# Side-chain swaps in a minibinder for a Streptomyces RlpA-like protein

Target, an RlpA-like double-psi beta-barrel domain-containing protein from Streptomyces: MSRTSLASRVSRASRIPTAVLAGASTALALGTLGASVTSASAAPDTTARIQVAGQATWFNTGLGACGWYNNNSELVVAISPALYGTYPNPNNSPACGRRMAVSGPWGSVTVTVVDRCAGCATNDIDLSPTAFSRIGDLNAGRINVNWNWV

Starting binder, a helical design of 78 residues: QSAAQAARNRAVYDSLERIMEFYEGMSADQIKAQISGQELGRFVSYVEELLDNDPEIFVRLYQKHREEFDALIEVADQ

Predicted structure:
């Protein structure tokens, strides 16, 4: 196995010595934790289906922010930090275990929240490959969806 | 590169920028306590994808968010 570290690849591309990249980051921790987004609405909204428009991508599963291990064949989803919320222990999000009905070009699938997608815009979601393939072409990579809490 | 590839590179750039904003101000230890294995793997995959497909826009993003990238790269290389 002769793979270089990520630090080495970034250093070469950026022309910054690897030792600088590998140095401890002692940056001032002025981080603003994201505003808590508490959805007081009881999910599910069973009669007047409020559909949320967004985009779906897919990802390889593993150990998620909810603290569970999931594999690619499970029907699972990662949601944005705005919907997931911010907790000292991310396992404690009330979003963990909630379900979503997701509609795409090829049909619909119900998925379980297991993870946070830090790269997702508020209403965008990241699906397991199996869940994504139920509603769209994996090769598209990103598809338009409508979804609702169940 | 094609229009489709350019659109993909821009989408990956945007995703990385959101990741940088989410982890702004966190140390590597704080990130390690928050980040899932799947999130970390996605970050690595996005960095590698931009390095392969458009290293120039990656370097621009890296320079904008150097502290966040360095912290996440430290976690990824552990």
């Amino acid at each position: 196995m002769s793979r270089t570290s990520l630090a080495s690849r970034v250093s070469r591309a950026s022309r910054i010595p690897t030792a600088v990249l590998a140095g401890a980051s002692t940056a001032l921790a002025l981080g603003t934790l994201g505003a808590s987004v508490t959805s007081a609405s009881a999910a599910p909204d069973t009669t007047a289906r409020i559909q949320v428009a967004g985009q779906a991508t897919w990802f390889n599963t593993g150990l998620g922010a909810c603290g569970w291990y999931n594999n690619n064949s499970e029907l699972v989803v990662a949601i944005s930090p705005a919907l997931y919320g911010t907790y000292p222990n991310p396992n404690n999000s009330p979003a963990c275990g909630r379900r979503m009905a997701v509609s795409g070009p090829w049909g619909s699938v119900t998925v379980t929240v297991v993870d946070r997608c830090a790269g997702c815009a508020t209403n965008d979601i990241d699906l397991s490959p199996t869940a994504f393939s139920r509603i769209g072409d994996l090769n598209a990579g990103r598809i338009n969806v409508n979804w609702n809490w169940v | 590169q094609s229009a489709a590839q350019a659109a993909r590179n821009r989408a990956v750039y945007d995703s990385l920028e959101r990741i940088m904003e989410f982890y702004e101000g966190m140390s590597a230890d704080q990130i390690k306590a928050q980040i899932s294995g799947q999130e970390l793997g996605r970050f690595v995959s996005y960095v590698e994808e931009l390095l392969d497909n458009d290293p120039e826009i990656f370097v621009r993003l890296y320079q904008k968010h150097r502290e966040e990238f360095d912290a996440l790269i430290e976690v990824a290389d552990q």

The site on the target includes the Phe59–Ala65 loop, the Asp115–Ala121 loop, nearby Asp126 and a helical stretch from Leu6 to Ser14. All structures and binding effects here are computed, not measured. Every swap is made in the binder, and each variant is compared with the template, the best design up to that point.

## The loops and Asp126

Q: Binder Phe22 rests against target Pro81, Arg116 and Ala118, while binder Glu48 grazes target Leu6 and Arg9. Is Phe22His with Glu48Arg predicted to favour binding or disfavour it?

A: It strongly disfavours it, and no reliable complex emerges. Histidine may be too polar to replace the phenyl ring, and the new arginine may repel target Arg9, but the two effects cannot be separated.

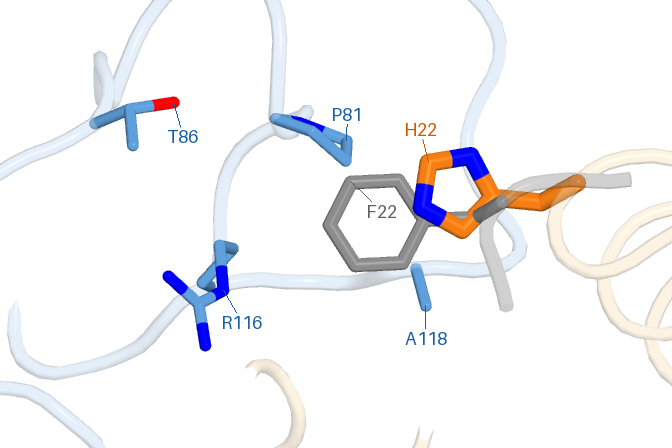
Phe22His near target Pro81, Thr86, Arg116 and Ala118, with the old side chain gray, the new one orange and target residues blue. Each close-up shows one of several predicted models, with close polar atoms joined by dashes; the text follows the consensus of the predictions, so the two can differ.

Q: Binder Gly37, in helix 3, forms a backbone-to-backbone hydrogen bond with target Leu63. Is Gly37Glu likely to gain or lose affinity?

A: It is likely to gain a great deal, and becomes the template. Glu37 keeps the bond and also leans on Leu63, while binder Arg42 gains a hydrogen bond to the backbone of target Arg116. These modest changes do not fully explain so large a gain.

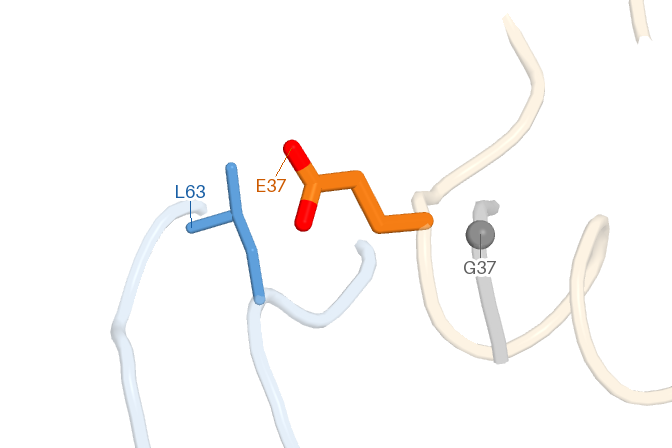
Gly37Glu beside target Leu63.

Q: Binder Arg42 lies against target Phe59, forms salt bridges with Asp115 and Asp126, and bonds to the Arg116 backbone. Binder Glu56 has no stable contact. Is Arg42Leu with Glu56Gln expected to weaken or strengthen the grip?

A: It is expected to weaken it greatly, with no dependable pose. Leucine can make neither salt bridges nor side-chain hydrogen bonds, so position 42 is the likelier cause.

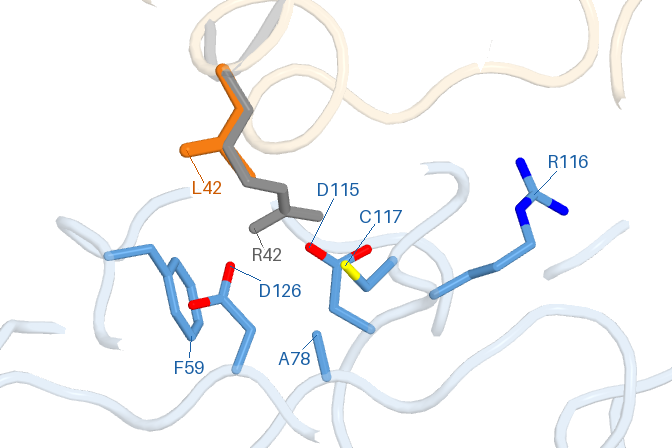
Arg42Leu laid onto the template's pose, near target Phe59, Asp115, Arg116 and Asp126.

Q: At the same two positions, does Arg42Gln with Glu56Ala send predicted binding up, down or leave it flat?

A: Far down. Gln42 only brushes target Phe59, and Ala56 has no stable contact. Binder Gln38 also loses its contacts with target Gly64 and Asp115. Polarity alone seems insufficient beside the two aspartates, presumably because glutamine lacks arginine's charge and reach.

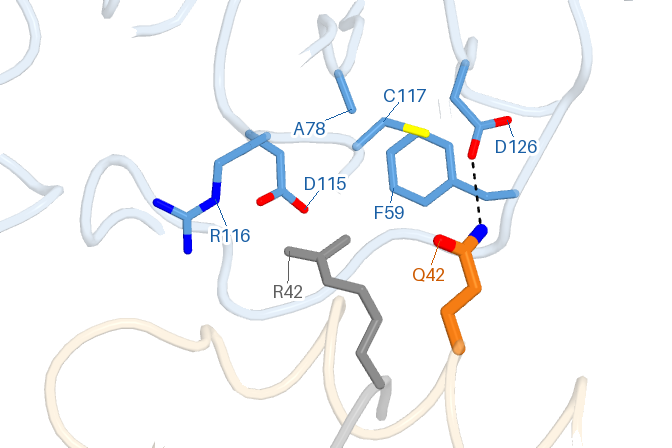
Arg42Gln near target Phe59, Asp115, Arg116 and Asp126.

Q: Arg42Pro alone replaces that same salt-bridging arginine. Is predicted binding increased, decreased or unchanged?

A: Sharply decreased, with no credible pose. Proline may distort helix 3, but all three replacements remove the positive charge, which is the simplest shared explanation.

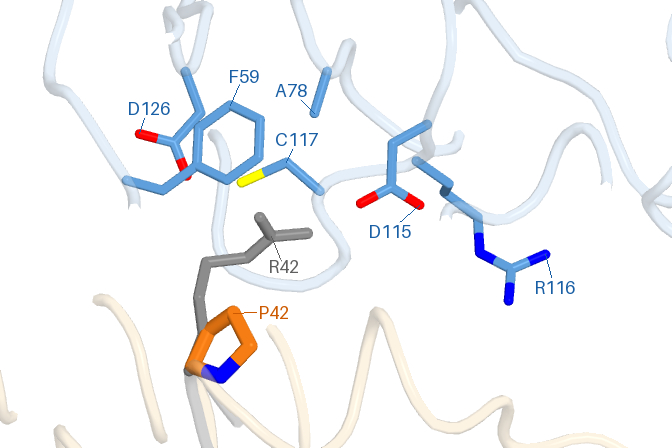
Arg42Pro laid onto the template's pose, near target Phe59, Asp115, Arg116 and Asp126.

## Contacts of binder helices 1 and 3

Q: Binder Ile19 sits on target Ala118 and Gly119, and binder Leu51 lies along target Arg9. Is Ile19Asp with Leu51Lys predicted to favour binding or disfavour it?

A: It heavily disfavours it, and the complex cannot be placed with confidence. Aspartate would put a charge against a nonpolar surface, and lysine would meet another positive side chain. Either could be responsible.

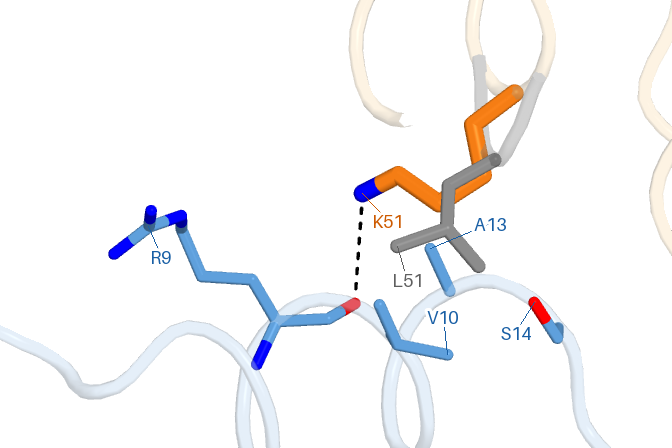
Leu51Lys near target Arg9, Val10, Ala13 and Ser14.

Q: Binder Ala7 has no lasting target contact, while Ile19 covers target Ala118 and Gly119. Is Ala7Val with Ile19Leu likely to gain or lose affinity?

A: It is likely to lose a lot. Val7 makes no stable contact, Leu19 touches only Ala118, and binder Glu39 stops nestling against target Arg116. Isoleucine's particular shape may matter here, though Ala7Val could share the blame.

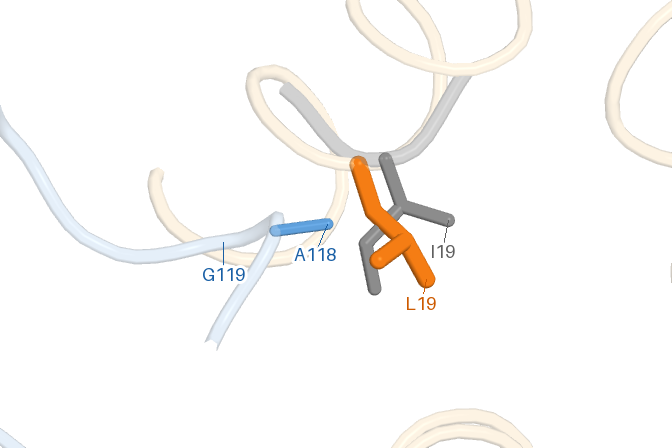
Ile19Leu beside target Ala118 and Gly119.

Q: Binder Ala11 just grazes target Arg142. Is Ala11Ser expected to weaken or strengthen the grip?

A: It is expected to weaken it severely. Ser11 skims target Gly141 and Arg142, which does little to explain the drop. Farther off, binder Glu37 loses its backbone bond to target Leu63, and binder Gln38 gains a bond to the Asn60 backbone but loses its Leu63 packing and Asp115 bond. Serine, less suited to helices, may disturb how the binder sits.

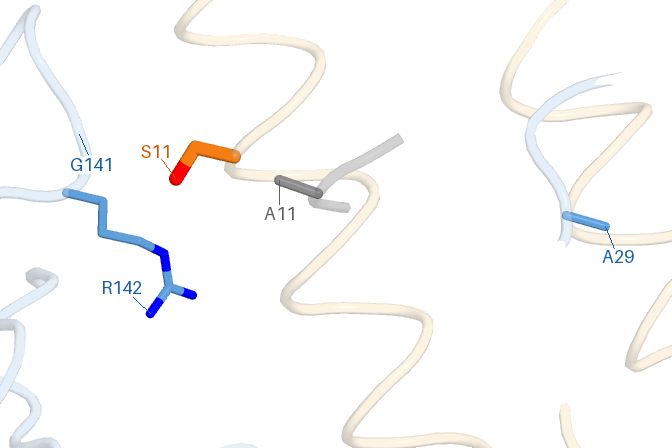
Ala11Ser near target Ala29, Gly141 and Arg142.

Q: Binder Gln38 lies along target Phe59 and Thr61–Gly64, with hydrogen bonds to Gly62, Leu63 and Asp115. Binder Val59, in helix 4, contacts target Ala13 and Ser14. Does Gln38Arg with Val59Thr send predicted binding up, down or leave it flat?

A: Up, and both swaps enter the template. Arg38 keeps the backbone bond to Leu63 and forms salt bridges with Asp115 and Asp126, while Thr59 only brushes Ser14. The pose shifts, and binder Arg42 gives up its Asp115 and Arg116 links but bonds to target Thr57. A second positive charge plausibly suits this acidic spot, although neither swap is tested alone.

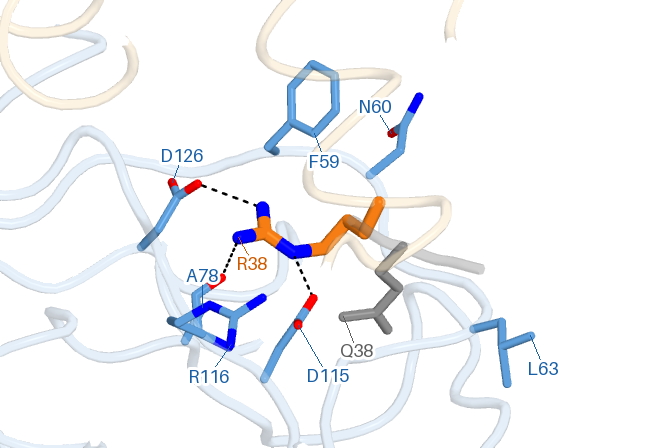
Gln38Arg near target Phe59, Asn60, Leu63, Asp115 and Asp126.

## The target's helix and the rim of the site

Q: Binder Glu48 now forms a salt bridge with target Arg9. Binder Asp77 touches target Ser5 and Leu6 and bonds to the backbone of Leu6 and Ala7. Is predicted binding increased, decreased or unchanged by Glu48Val with Asp77Tyr?

A: Greatly decreased, with no trustworthy pose. Valine cannot pair with Arg9, and bulky tyrosine is probably a poor substitute for a carboxylate that caps the start of the target's helix. Their separate shares are unknown.

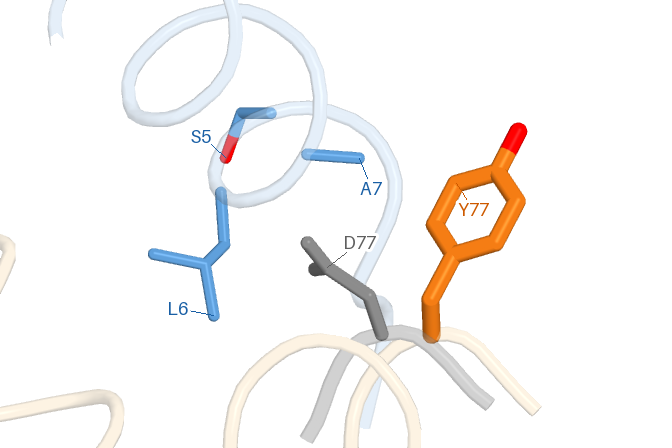
Asp77Tyr near target Ser5, Leu6 and Ala7.

Q: Binder Glu21, in helix 1, has no stable target contact. Is Glu21Lys predicted to favour binding or disfavour it?

A: Neither, it seems, and the template stays. Lys21 finds no partner either, which probably explains why the charge reversal is tolerated.

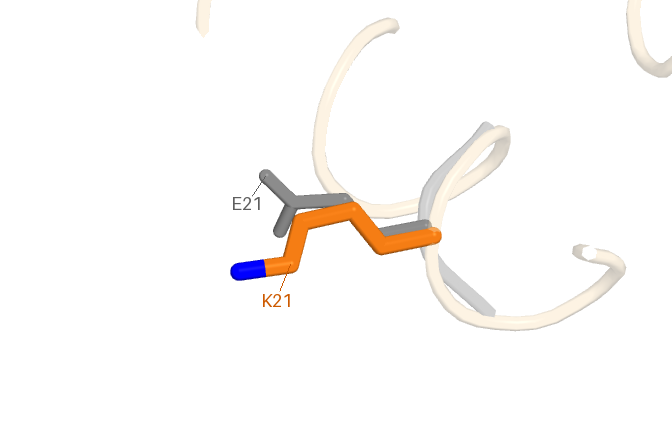
Glu21Lys, with no target residue close enough to draw.

Q: Binder Tyr23 lightly touches target Arg116 and Ala118. Is Tyr23Phe likely to gain or lose affinity?

A: Likely neither, so the swap is not kept. Phe23 makes the same light contacts, suggesting that the hydroxyl is dispensable. Nearby contacts rearrange without net effect: binder Arg38 loses its backbone bond to target Leu63, while Glu37 gains a bond to that backbone.

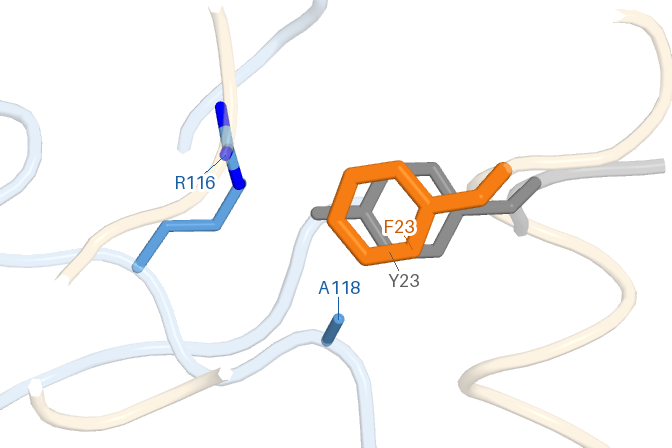
Tyr23Phe beside target Arg116 and Ala118.

## Around target Arg116 and Asp115

Q: Binder Tyr23 skims target Arg116 and Ala118, and binder Glu39 forms a salt bridge with Arg116 while sitting near the like-charged Asp115. Is Tyr23His with Glu39Gln expected to weaken or strengthen the grip?

A: It is expected to weaken it drastically. Neither new residue holds a stable contact, and binder Ser15, Arg18 and Gln34 lose contacts with target Gly119, Cys120 and Tyr87, respectively. The salt bridge may be worth more than the repulsion costs, but histidine could also be at fault.

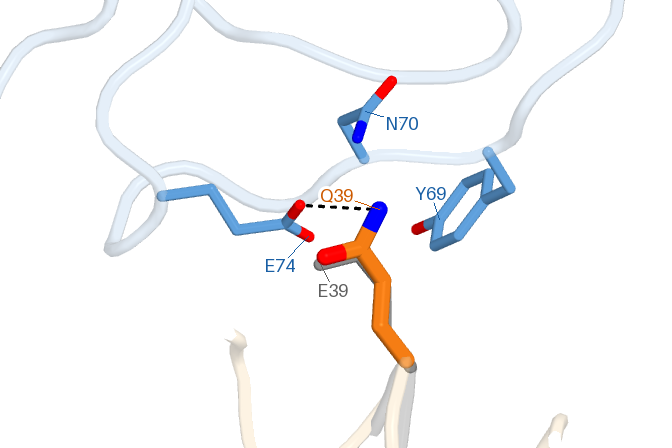
Glu39Gln with the old binder laid onto the new pose, near target Tyr69, Asn70 and Glu74.

Q: Binder Phe22 rests on target Pro81, Arg116 and Ala118. Binder Ser36, in a loop, fits against target Gly64 and Ala65 and bonds to Asp115. Does Phe22His with Ser36His send predicted binding up, down or leave it flat?

A: Steeply down, with no reliable complex. Histidine may be too large for serine's niche. Both variants carrying Phe22His lose their pose, which casts suspicion on that swap without isolating it.

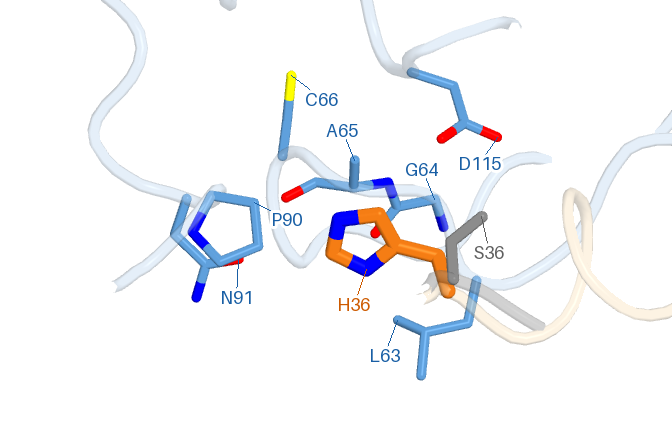
Ser36His laid onto the template's pose, near target Leu63, Gly64, Ala65 and Asp115.

## The target's helix and the Phe59 loop

Q: Binder Asp77 touches target Ser5 and Leu6 and bonds to the backbone of Leu6 and Ala7. Is predicted binding increased, decreased or unchanged by Asp77Glu?

A: Essentially unchanged, and the template stays. Glu77 keeps the bonds to both residues and now lies against Ala7, so the carboxylate seems to matter more than side-chain length. Neighbouring contacts reshuffle, and binder Glu48 loses its salt bridge with target Arg9 at no evident net cost.

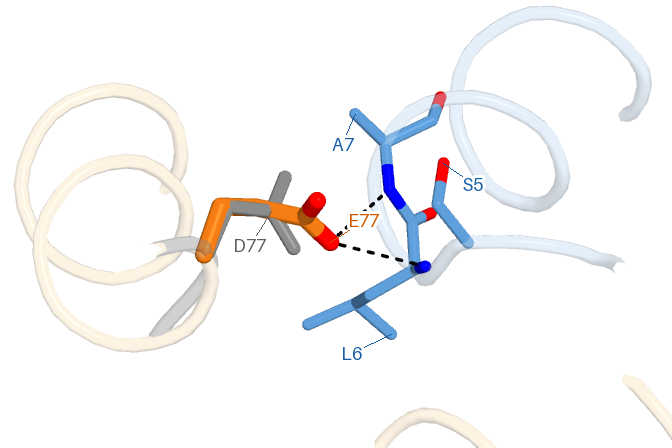
Asp77Glu near target Ser5, Leu6 and Ala7.

Q: Binder Glu21 has no stable contact, and binder Gly41, in helix 3, only just reaches target Phe59. Is Glu21Lys with Gly41Met predicted to favour binding or disfavour it?

A: It favours it, and both swaps join the template. Lys21 still has no partner, while Met41 settles against Phe59 and binder Arg38 loses its contact with that ring. Since Glu21Lys alone is neutral, the gain probably comes from methionine, whose flexible, nonpolar side chain suits an aromatic face.

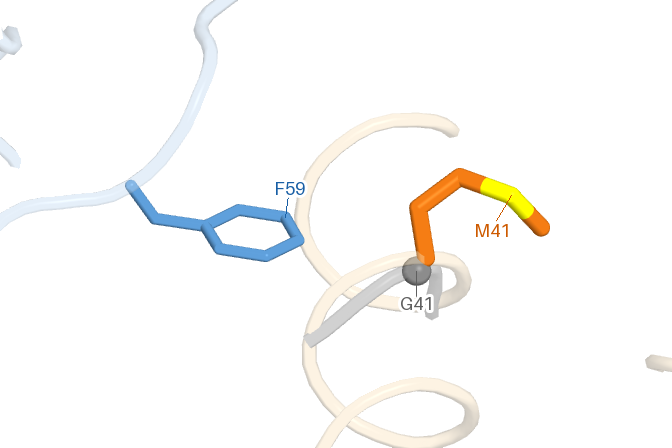
Gly41Met beside target Phe59.

Q: Binder Glu37 leans on target Leu63 and bonds to its backbone, and binder Thr59 contacts target Ser14 and Ile16. Is Glu37Gly with Thr59Val, which restores both starting residues, likely to gain or lose affinity?

A: Likely neither, so the template stands. Gly37 retains only the backbone bond, Val59 touches only Ser14, and binder Leu51 loses contact with target Val10 and Ala13. Glu37 may matter less once Arg38 and Met41 are present, or the two reversals may offset each other.

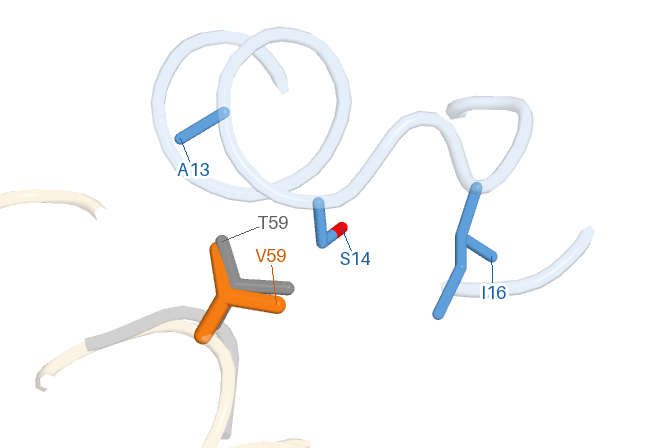
Thr59Val near target Ala13, Ser14 and Ile16.

## What the target wants from a binder

The best design overall carries Glu21Lys, Gly37Glu, Gln38Arg, Gly41Met and Val59Thr. It has a confidently modelled interface and is predicted to bind far better than the starting binder.

Final sequence: QSAAQAARNRAVYDSLERIMKFYEGMSADQIKAQISERELMRFVSYVEELLDNDPEIFTRLYQKHREEFDALIEVADQ

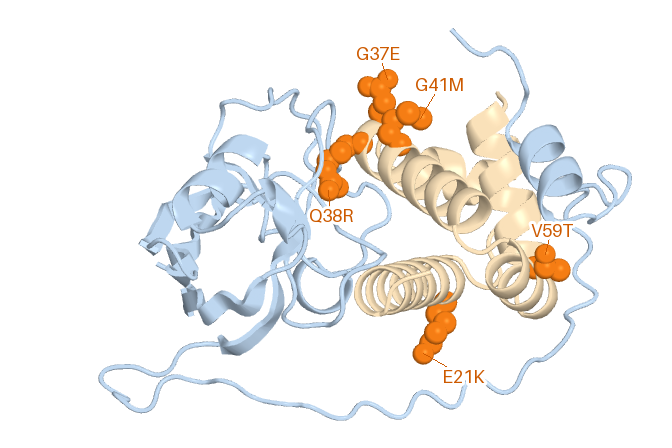
The whole final complex, with the target pale blue, the binder pale orange and side chains that differ from the start as orange spheres.

The predictions favour arginines at binder positions 42 and, probably, 38 facing the target's Asp115 and Asp126, with Glu39 pairing with target Arg116. They favour nonpolar contacts around this charged centre: binder Met41 on target Phe59, Phe22 on Pro81, Arg116 and Ala118, and Ile19 on Ala118 and Gly119.

At the target's Leu63–Ala65 stretch, the modelled interface uses backbone bonds from binder positions 37 and 38 and a small Ser36. Binder Gln34 bonds to target Tyr87, Pro88 and Arg116. Along the target's helix, binder Leu51, Phe58 and Ile73 provide nonpolar packing, and either acidic residue serves at position 77. Binder positions 21 and 59 appear more forgiving, and position 23 accepts phenylalanine.

The clearest things to avoid are replacing binder Arg42 and putting serine at position 11. On the less certain evidence of paired swaps, the predictions also discourage polar or charged replacements at 19, 22 and 51, leucine at 19, bulky rings at 36 and 77, and loss of the charge at 39.